Designing an antibody Fv against an Anaerolineae phosphoesterase

The target is a phosphoesterase from an Anaerolineae bacterium, possibly a single domain of the full protein.

Target sequence: MAEEVAMLFGVVSDTHGYFQPGLRKLFKGVDHILHAGDIDSQSVMAALEEIAPVTAVHGNVDRGLLAARYPAWLDMEVEGHRLLLVHRGGRVLQAEPTLAAILRRICPDIVVYGHTHRAQAGWEGSIYSFNPGLGGRPRLGIRPSAGLLVVEPGRVEGTIHML

The binder is an antibody Fv with a heavy and a light chain, and residues are numbered sequentially along each chain.

Starting design: VH: QVQLVQSGAEVKKPGASVKVSCKASGYDFEEYNIHWVRQAPGQGLEWMGYIKVYYDKAEYNQKFKDRVTMTRDTSTSTVYMELSSLRSEDTAVYYCARSDGSVLSLKYWGQGTLVTVSS VL: DVVMTQSPLSLPVTLGQPASISCRSSQSLLFSDGSNYLHWFQQRPGQSPRRLIYKASNRDSGVPDRFSGSGSGTDFTLKISRVEAEDVGVYYCSQSYYKPYTFGGGTKVEIK

Co-folded model of the target and the binder:
């Protein structure tokens, strides 16, 4: 078979200063890691960088150096798809005004976000929406999770993995 | 149910432009992208590009990039394809079509609009 | 661009007999989810294309079970187990994985 043309992302969000040790196994072999914000400690970023190159945005709890170092949102071209990484996302088709402005500027095919601590993976019509869930310490009623996101020229598929 | 209803046949001279409409119903218009495919008489199917309806932003097959414009009007649930600098080889039936979500194959098709370019 | 090559170009068939249409793509359409992103369309005389099969072998709702798709990678087949008069038309394979989307040249099925 011809060599597969694909991009495999490890996706994590809302670590809140805690690096889940299961991420080393889950993210083994990924091409790149996306962090959707609420990092809260550079030690989380350092641990992720040991696995693969990391791209991150800051979230609402990221202050000082973290807020200065990482943008509020960013976009990238991946296998012919426009990917938006932003902390405060949600339903794309019912986006609040701040998100709607970013969406209209970037026109993304894929929206990766965090903030809600609720894992989400799926199509909203022709737009793919992906939230890896709470990536840090367990909270009452919320199990930690992270994601794997496969991006190919004609395929976008994310999976959620409990930690 | 999902329907795509197109504007009627047109006869044009070389060098003119044509604007074909495609009115969508039976689904949330902004949720899905709309593609355009043409078929010259007795020939096969040729993909022209698509519009990301939510954003009013199109991507075109490079073959047509300089001559085609796709737009939409959310108030009428209608997309438009405009082809300029028409030539006789642009004589074709033009179809709008929509996929069924994550399967990008075009499932729903309009009835087609014949555009004839003649001297 | 991904080139889709169909054979035969013309297929005269006796009513009630089977028909088989081949499609070859210039690139593998088998991807990491184990699916083949190859689709089949029927165009009856004077009508719009109608999707019959998506992802090589999945029939759309309302498509008679006499239609079946098979194959993997670069080689695909559409079969009609017993051709009926309403099956007259042109059949196209298609890929919508790589842009631009491309179609095979078509196979015209006729009753002889």
């Amino acid at each position: 078979m011809a060599e597969e043309v694909a991009m495999l992302f490890g996706v994590v969000s809302d670590t809140h200063g805690y690096f889940q040790p299961g991420l080393r196994k889950l993210f083994k072999g990924v091409d790149h890691i996306l962090h959707a914000g609420d990092i809260d400690s550079q030690s989380v970023m350092a641990a992720l960088e040991e696995i693969a190159p990391v791209t991150a945005v800051h979230g609402n709890v990221d202050r000082g150096l973290l807020a200065a170092r990482y943008p509020a949102w960013l976009d990238m071209e991946v296998e012919g798809h426009r990917l938006l990484l932003v902390h405060r996302g949600g339903r794309v088709l019912q986006a609040e005004p701040t998100l709607a402005a970013i969406l209209r500027r970037i026109c993304p095919d894929i929206v990766v976000y965090g903030h809600t601590h609720r894992a989400q993976a799926g199509w909203e019509g022709s737009i793919y929406s992906f939230n890896p869930g709470l990536g840090g310490r367990p909270r009452l009623g919320i199990r930690p999770s992270a994601g794997l996101l496969v991006v190919e020229p004609g395929r976008v598929e994310g999976t959620i993995h409990m930690l | 149910q999902v329907q795509l209803v197109q504007s009627g046949a047109e006869v044009k001279k070389p060098g003119a432009s044509v604007k074909v409409s495609c009115k969508a119903s039976g689904y949330d218009f902004e949720e899905y992208n709309i593609h355009w495919v043409r078929q010259a008489p007795g020939q096969g199917l040729e993909w022209m590009g698509y519009i990301k309806v939510y954003y009013d932003k199109a991507e075109y097959n490079q073959k047509f990039k300089d001559r085609v414009t796709m737009t939409r009007d959310t108030s009428t649930s209608t997309v438009y394809m405009e082809l300029s600098s028409l030539r006789s080889e642009d004589t074709a039936v033009y179809y709008c079509a929509r996929s069924d979500g994550s399967v990008l194959s075009l499932k729903y098709w309009g009835q087609g609009t014949l555009v004839t370019v003649s001297s | 661009d991904v080139v889709m090559t169909q054979s035969p170009l013309s297929l005269p068939v006796t009513l009630g007999q089977p028909a088989s249409i081949s499609c070859r793509s210039s690139q593998s359409l088998l991807f990491s989810d184990g699916s083949n992103y190859l689709h089949w369309f029927q165009q009856r005389p004077g009508q719009s294309p109608r999707r019959l099969i998506y992802k090589a072998s999945n029939r759309d709702s309302g498509v008679p079970d006499r239609f079946s798709g098979s194959g993997s990678g670069t080689d695909f087949t559409l079969k009609i187990s017993r051709v009926e008069a309403e099956d007259v038309g042109v059949y196209y394979c298609s890929q919508s994985y790589y842009k631009p989307y491309t179609f095979g040249g078509g196979t015209k099925v006729e009753i002889k």

All structures and binding outcomes described here are computed predictions, and none has been measured.

The site consists largely of loops and neighbouring strands. The heavy chain meets a hydrophobic patch containing target Val92, Leu93, Leu103, Cys107 and Pro108, along with the turn from Trp123 to Ser126. The light chain faces the turn from Glu152 to Arg155, where opposite charges flank a proline and a glycine. Each candidate is made from the current lead, initially the starting design, and compared with it.

1. The candidate carries heavy N33Q, in CDR-H1. Asn33 rests against target Ser126 and hydrogen bonds to it through its own backbone. Predicted affinity falls sharply, and the lead is unchanged. The Fv no longer has a reliable modelled placement, so no new contacts can be assigned. Glutamine keeps the amide but adds a methylene, which suggests that the fit here is sensitive to side-chain shape.

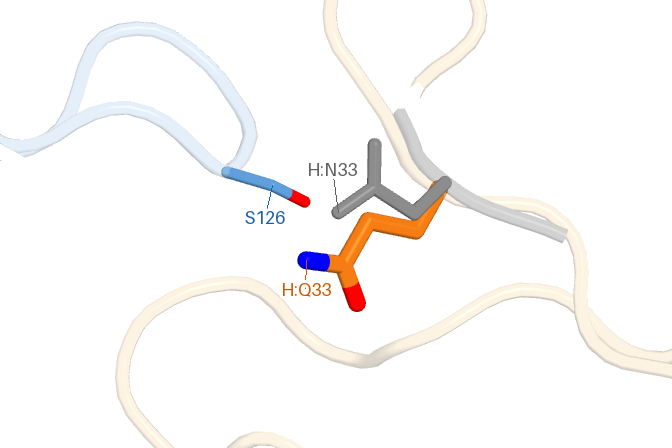
Heavy N33Q beside target Ser126, with the old side chain in gray, the new one in orange and the target in blue. In every panel, a dashed line is a polar contact in that particular model; the text goes by what most predictions agree on, which may be fewer bonds.

2. Heavy Y54L replaces a CDR-H2 tyrosine that lies against target Leu93 and hydrogen bonds to the backbone of Val92. The modelled interface improves, and this candidate becomes the current lead. Leu54 gives up the hydrogen bond and packs directly against Val92. A compact aliphatic side chain probably suits this hydrophobic patch better than a long ring with a polar tip.

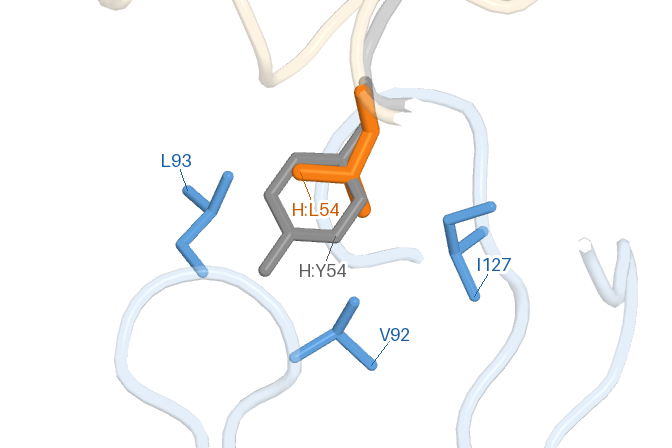
Heavy Y54L with target Val92, Leu93 and Ile127.

3. Light F31G removes a CDR-L1 ring that only grazes target Glu152. Predicted affinity is essentially unchanged, and the replacement is not kept. Gly31 remains at the margin, while the backbone of light Ser32 gains a hydrogen bond to Glu152 and heavy Glu59 comes near the similarly charged target Asp109. The ring seems to contribute little, although these small shifts may also offset each other.

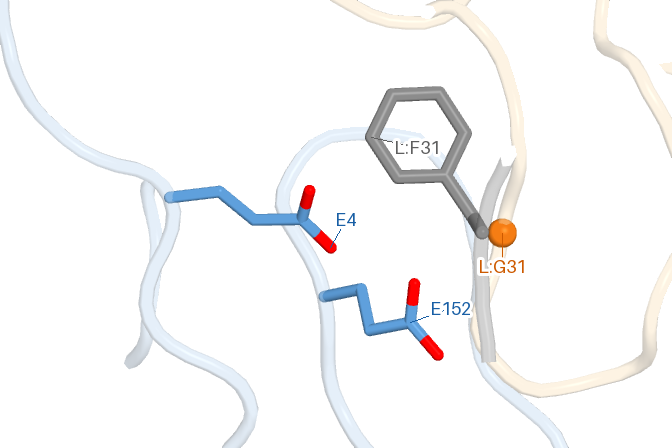
Light F31G with target Glu4 and Glu152.

4. Light Y98L changes a CDR-L3 tyrosine that packs against target Pro153. The replacement is predicted to weaken binding greatly and is discarded. Leu98 still reaches Pro153, but neighbouring light Tyr97 loses its hydrogen bond to Glu152 and its packing with Pro153 and Gly154. Light Phe31 instead settles against Glu152, Gly154 and Arg155. Aromatic rings stack well on proline, and Tyr98 may also position its loop, though the contacts alone do not explain so large a loss.

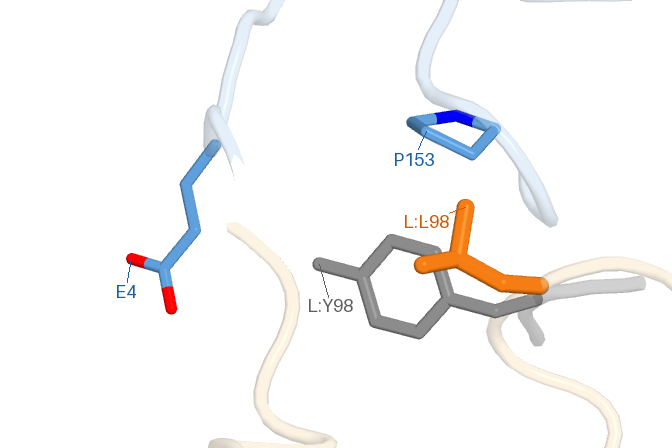
Light Y98L with target Glu4 and Pro153.

5. Light D33A removes a CDR-L1 carboxylate that lies against target Arg155 and forms a salt bridge with it, close to the negative Glu157. The modelled interface deteriorates, so the lead stands. Ala33 makes no persistent contact with the target, and heavy Glu31 picks up packing against Glu124. The salt bridge is apparently worth more than any relief from repulsion by Glu157.

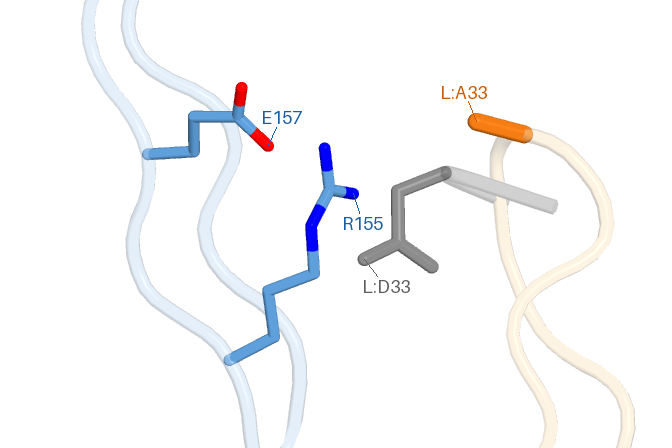
Light D33A with target Arg155 and Glu157.

6. This candidate combines heavy Y32W, heavy L54M and light S32K. In the lead, heavy Tyr32 covers target Gly125, heavy Leu54 contacts Val92, and light Ser32 hydrogen bonds to Glu152 and Arg155. The combination is expected to hurt binding and is set aside. Heavy Trp32 retains Gly125, and heavy Met54 spreads across Val92, Leu93 and Ile127, but light Lys32 only brushes Glu4, Ala6, Glu152 and Arg155. Loss of the serine's hydrogen bonds is a plausible cause, although the three effects cannot be separated.

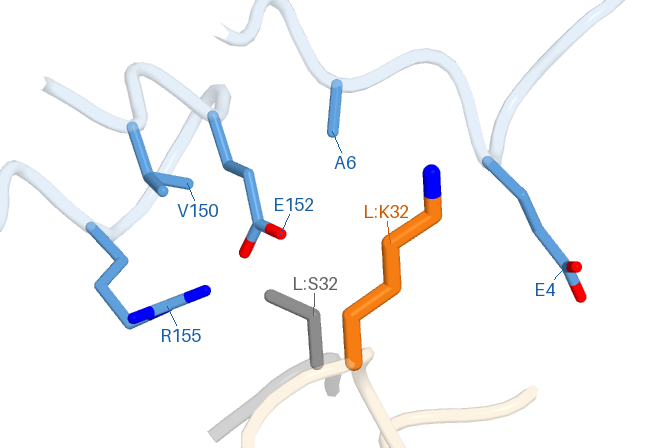
Light S32K with target Glu4, Ala6, Val150, Glu152 and Arg155.

7. Heavy N33L puts a hydrophobic residue in place of the asparagine that packs and hydrogen bonds at target Ser126. Predicted affinity drops steeply, and Asn33 stays. As with glutamine, the model finds no dependable arrangement of the complex. Leucine has roughly asparagine's shape without its polarity, while glutamine has the polarity with extra length, so the position probably needs both a close fit and a polar group.

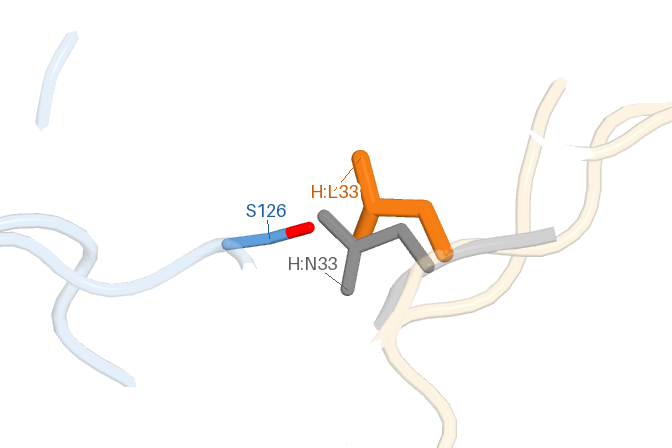
Heavy N33L beside target Ser126.

8. Light D33E lengthens the acidic side chain that pairs with target Arg155 near Glu157. This is predicted to weaken binding, and the lead keeps its aspartate. Glu33 preserves the salt bridge and packing with Arg155, but its charge now lies near target Glu152. Taken with the alanine result, this suggests that the site favors a negative charge held at aspartate's shorter reach.

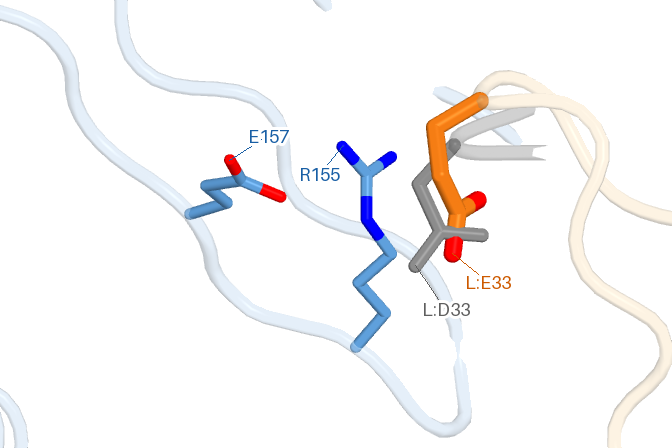
Light D33E with target Arg155 and Glu157.

9. Heavy E31L replaces a CDR-H1 glutamate that contacts target Leu93 and Gly125, hydrogen bonds to the Gly125 backbone, and shares a main-chain hydrogen bond with Ser126. Predicted affinity rises, making this the current lead. Leu31 loses the Gly125 interactions but keeps the main-chain bond and packs against Leu93 and Glu124. Heavy Glu30 now reaches Leu93 too. The likely benefit is a nonpolar partner for Leu93, together with removal of a negative charge near Glu124.

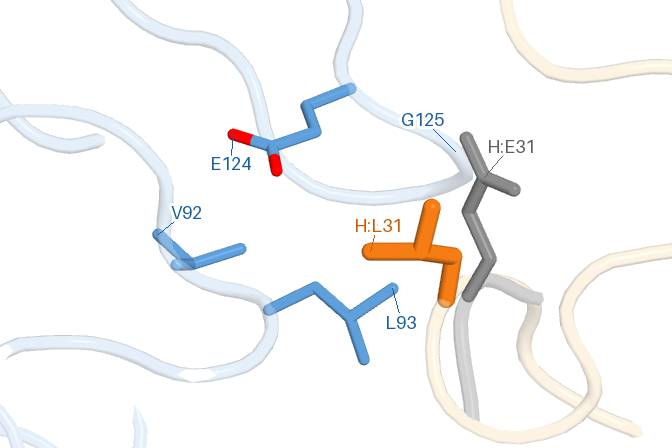
Heavy E31L with target Val92, Leu93, Glu124 and Gly125.

10. Heavy L104F, light F31H and light Y37S are introduced together. Heavy Leu104, in CDR-H3, packs against target Gly154. In CDR-L1, Phe31 skims Glu152, and Tyr37 lightly touches Gly154 and Arg155. The modelled interface improves, and all three replacements enter the lead. Heavy Phe104 spans His81, Trp123 and Gly154. Light His31 hydrogen bonds to Glu152 and packs against it, Gly154 and Arg155, while Ser37 stays peripheral. Light Ser32 gains a backbone hydrogen bond to Glu152, whereas light Tyr97 loses its bond to that residue and its packing with Gly154. Broader aromatic packing and a polar ring beside the glutamate could both help, but no replacement can be credited individually.

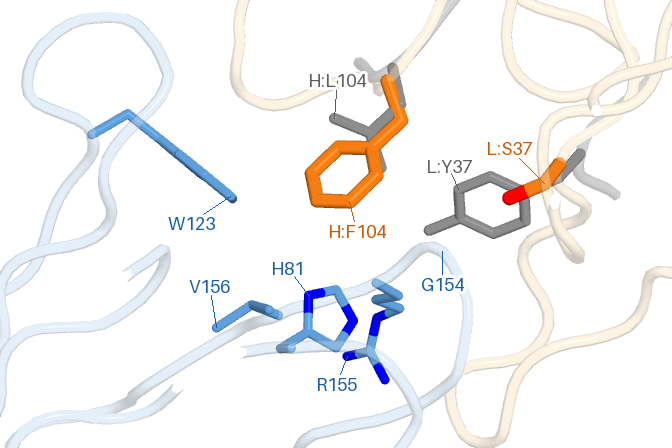
Heavy L104F and light Y37S with target His81, Trp123, Gly154, Arg155 and Val156.

11. Heavy K57Y alters a CDR-H2 lysine that rests on target Cys107. The modelled interface holds steady, and the lead retains lysine. Tyr57 makes the same contact and adds nothing new. Either an aliphatic stem or a ring appears able to cover the cysteine, with little role for the charge.

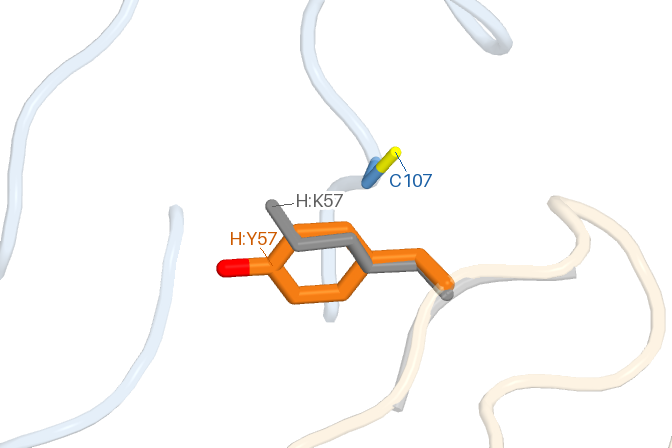
Heavy K57Y beside target Cys107.

12. The candidate carries heavy Y55F, heavy G101S and light S96V. Heavy Tyr55, in CDR-H2, packs against target Leu103, Cys107 and Pro108 and hydrogen bonds to the Pro108 backbone. Heavy Gly101 is in marginal contact with Trp123, Gly125 and Ser126, as is light Ser96 with Gly154. Predicted affinity stays about level, and none of the replacements is kept. Phe55 loses the hydrogen bond but extends its packing to Ile127. Ser101 meets Trp123 and bonds to the Gly125 backbone, while Val96 remains marginal. Light His31 trades its Glu152 bond for one to the Pro153 backbone and loses its Gly154 packing, and light Tyr97 loses its main-chain bond to Gly154. Gains and losses may simply cancel.

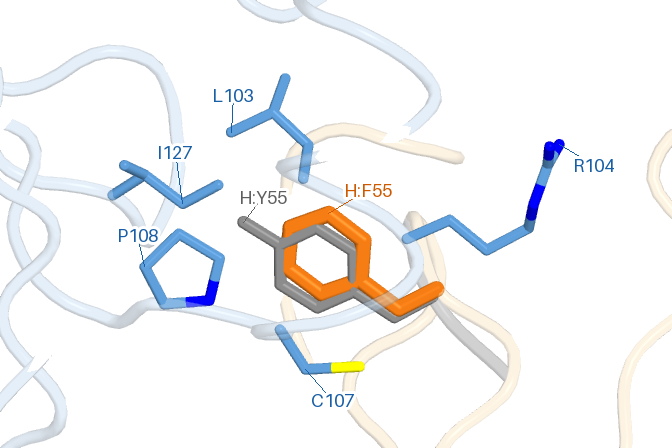
Heavy Y55F with target Leu103, Arg104, Cys107, Pro108 and Ile127.

13. Heavy E30I, N33H and Y55F are combined. Glu30 lies against target Leu93, Asn33 engages Ser126, and Tyr55 covers Leu103, Cys107 and Pro108 while bonding to the Pro108 backbone. The modelled interface deteriorates, leaving the lead in place. Ile30 and His33 preserve their predecessors' contacts, and Phe55 again exchanges its hydrogen bond for packing with Ile127. These contacts offer no clear explanation. The earlier sensitivity of heavy position 33 makes histidine a suspect, but it is not tested alone.

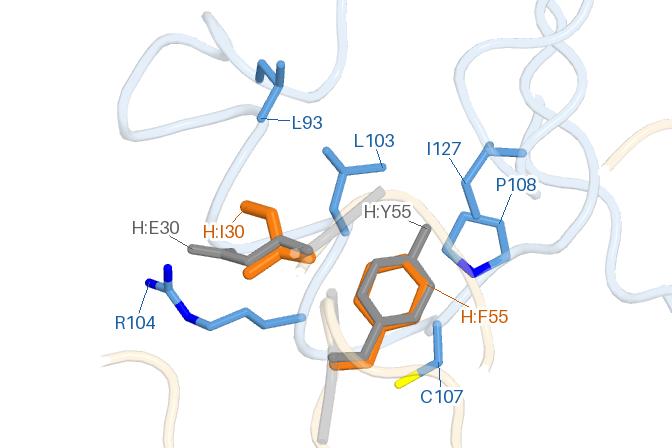
Heavy Y55F and E30I with target Leu93, Leu103, Arg104, Cys107, Pro108 and Ile127.

14. Light Y97N shrinks a CDR-L3 residue that packs against target Pro153 and shares a main-chain hydrogen bond with Gly154. The replacement is expected neither to help nor to hurt appreciably, and it is not adopted. Asn97 keeps the Pro153 contact without the main-chain bond. Light His31 shifts its hydrogen bond from Glu152 to the Pro153 backbone and stops packing against Gly154. In this lead, the ring at light position 97 seems dispensable.

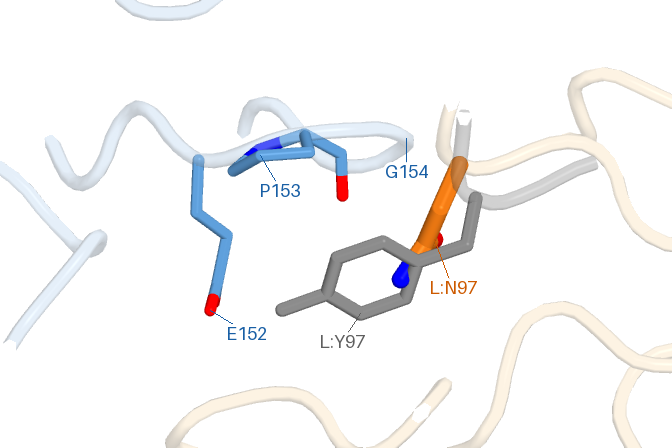
Light Y97N with target Glu152, Pro153 and Gly154.

15. Light S37K places a long, positive side chain where serine makes only glancing contact with target Gly154. Predicted affinity shows no clear change, and the lead remains. Lys37 hydrogen bonds to the Gly154 backbone, heavy Ser99 gains a bond to Ser126, and light His31 again switches from Glu152 to the Pro153 backbone. The added bonds may do little more than replace bonds to water, or the nearby positive Arg155 may offset them.

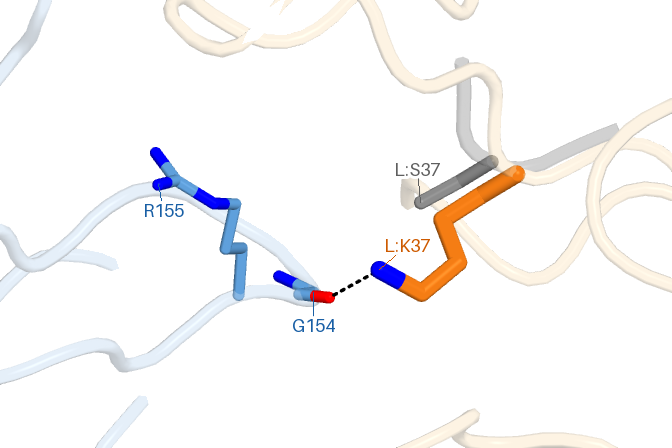
Light S37K with target Gly154 and Arg155.

The best design overall is candidate 10, which carries heavy E31L, Y54L and L104F with light F31H and Y37S. It is predicted to bind far more strongly than the starting design, and its interface is modelled with confidence.

Final design: VH: QVQLVQSGAEVKKPGASVKVSCKASGYDFELYNIHWVRQAPGQGLEWMGYIKVLYDKAEYNQKFKDRVTMTRDTSTSTVYMELSSLRSEDTAVYYCARSDGSVFSLKYWGQGTLVTVSS VL: DVVMTQSPLSLPVTLGQPASISCRSSQSLLHSDGSNSLHWFQQRPGQSPRRLIYKASNRDSGVPDRFSGSGSGTDFTLKISRVEAEDVGVYYCSQSYYKPYTFGGGTKVEIK

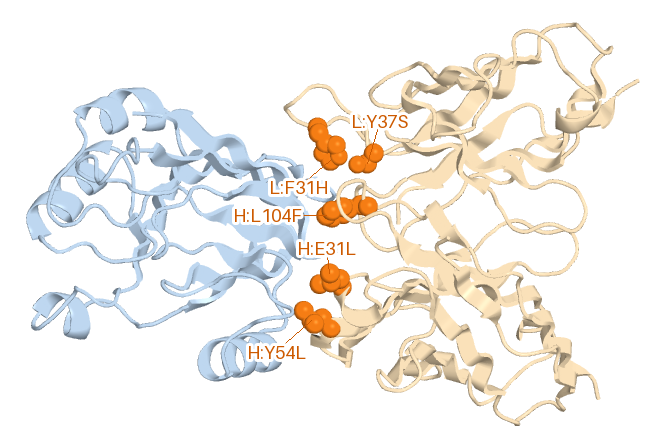
The whole final complex, with the target in pale blue, the binder in pale orange and the side chains that differ from the start as orange spheres.

The predictions favor leucines at heavy positions 31 and 54, against target Leu93 and Val92, even at the cost of side-chain hydrogen bonds. Nearby, heavy Tyr55 covers Leu103, Cys107 and Pro108, and heavy Lys52 pairs with Asp109, though that lysine is never varied. Heavy Phe104 against His81 and Trp123, and light His31 against Glu152, are supported as part of a combination with light Ser37.

The positions most worth preserving are heavy Asn33, small and polar beside Ser126; light Tyr98, aromatic against Pro153; and light Asp33, short and acidic opposite Arg155. Light Ser32, which bonds to Glu152 and Arg155, is probably best kept as well. Heavy position 57 and light positions 37 and 97 appear more tolerant. The modelled results argue against glutamine or leucine at heavy 33, leucine at light 98, and either removing or lengthening the acid at light 33.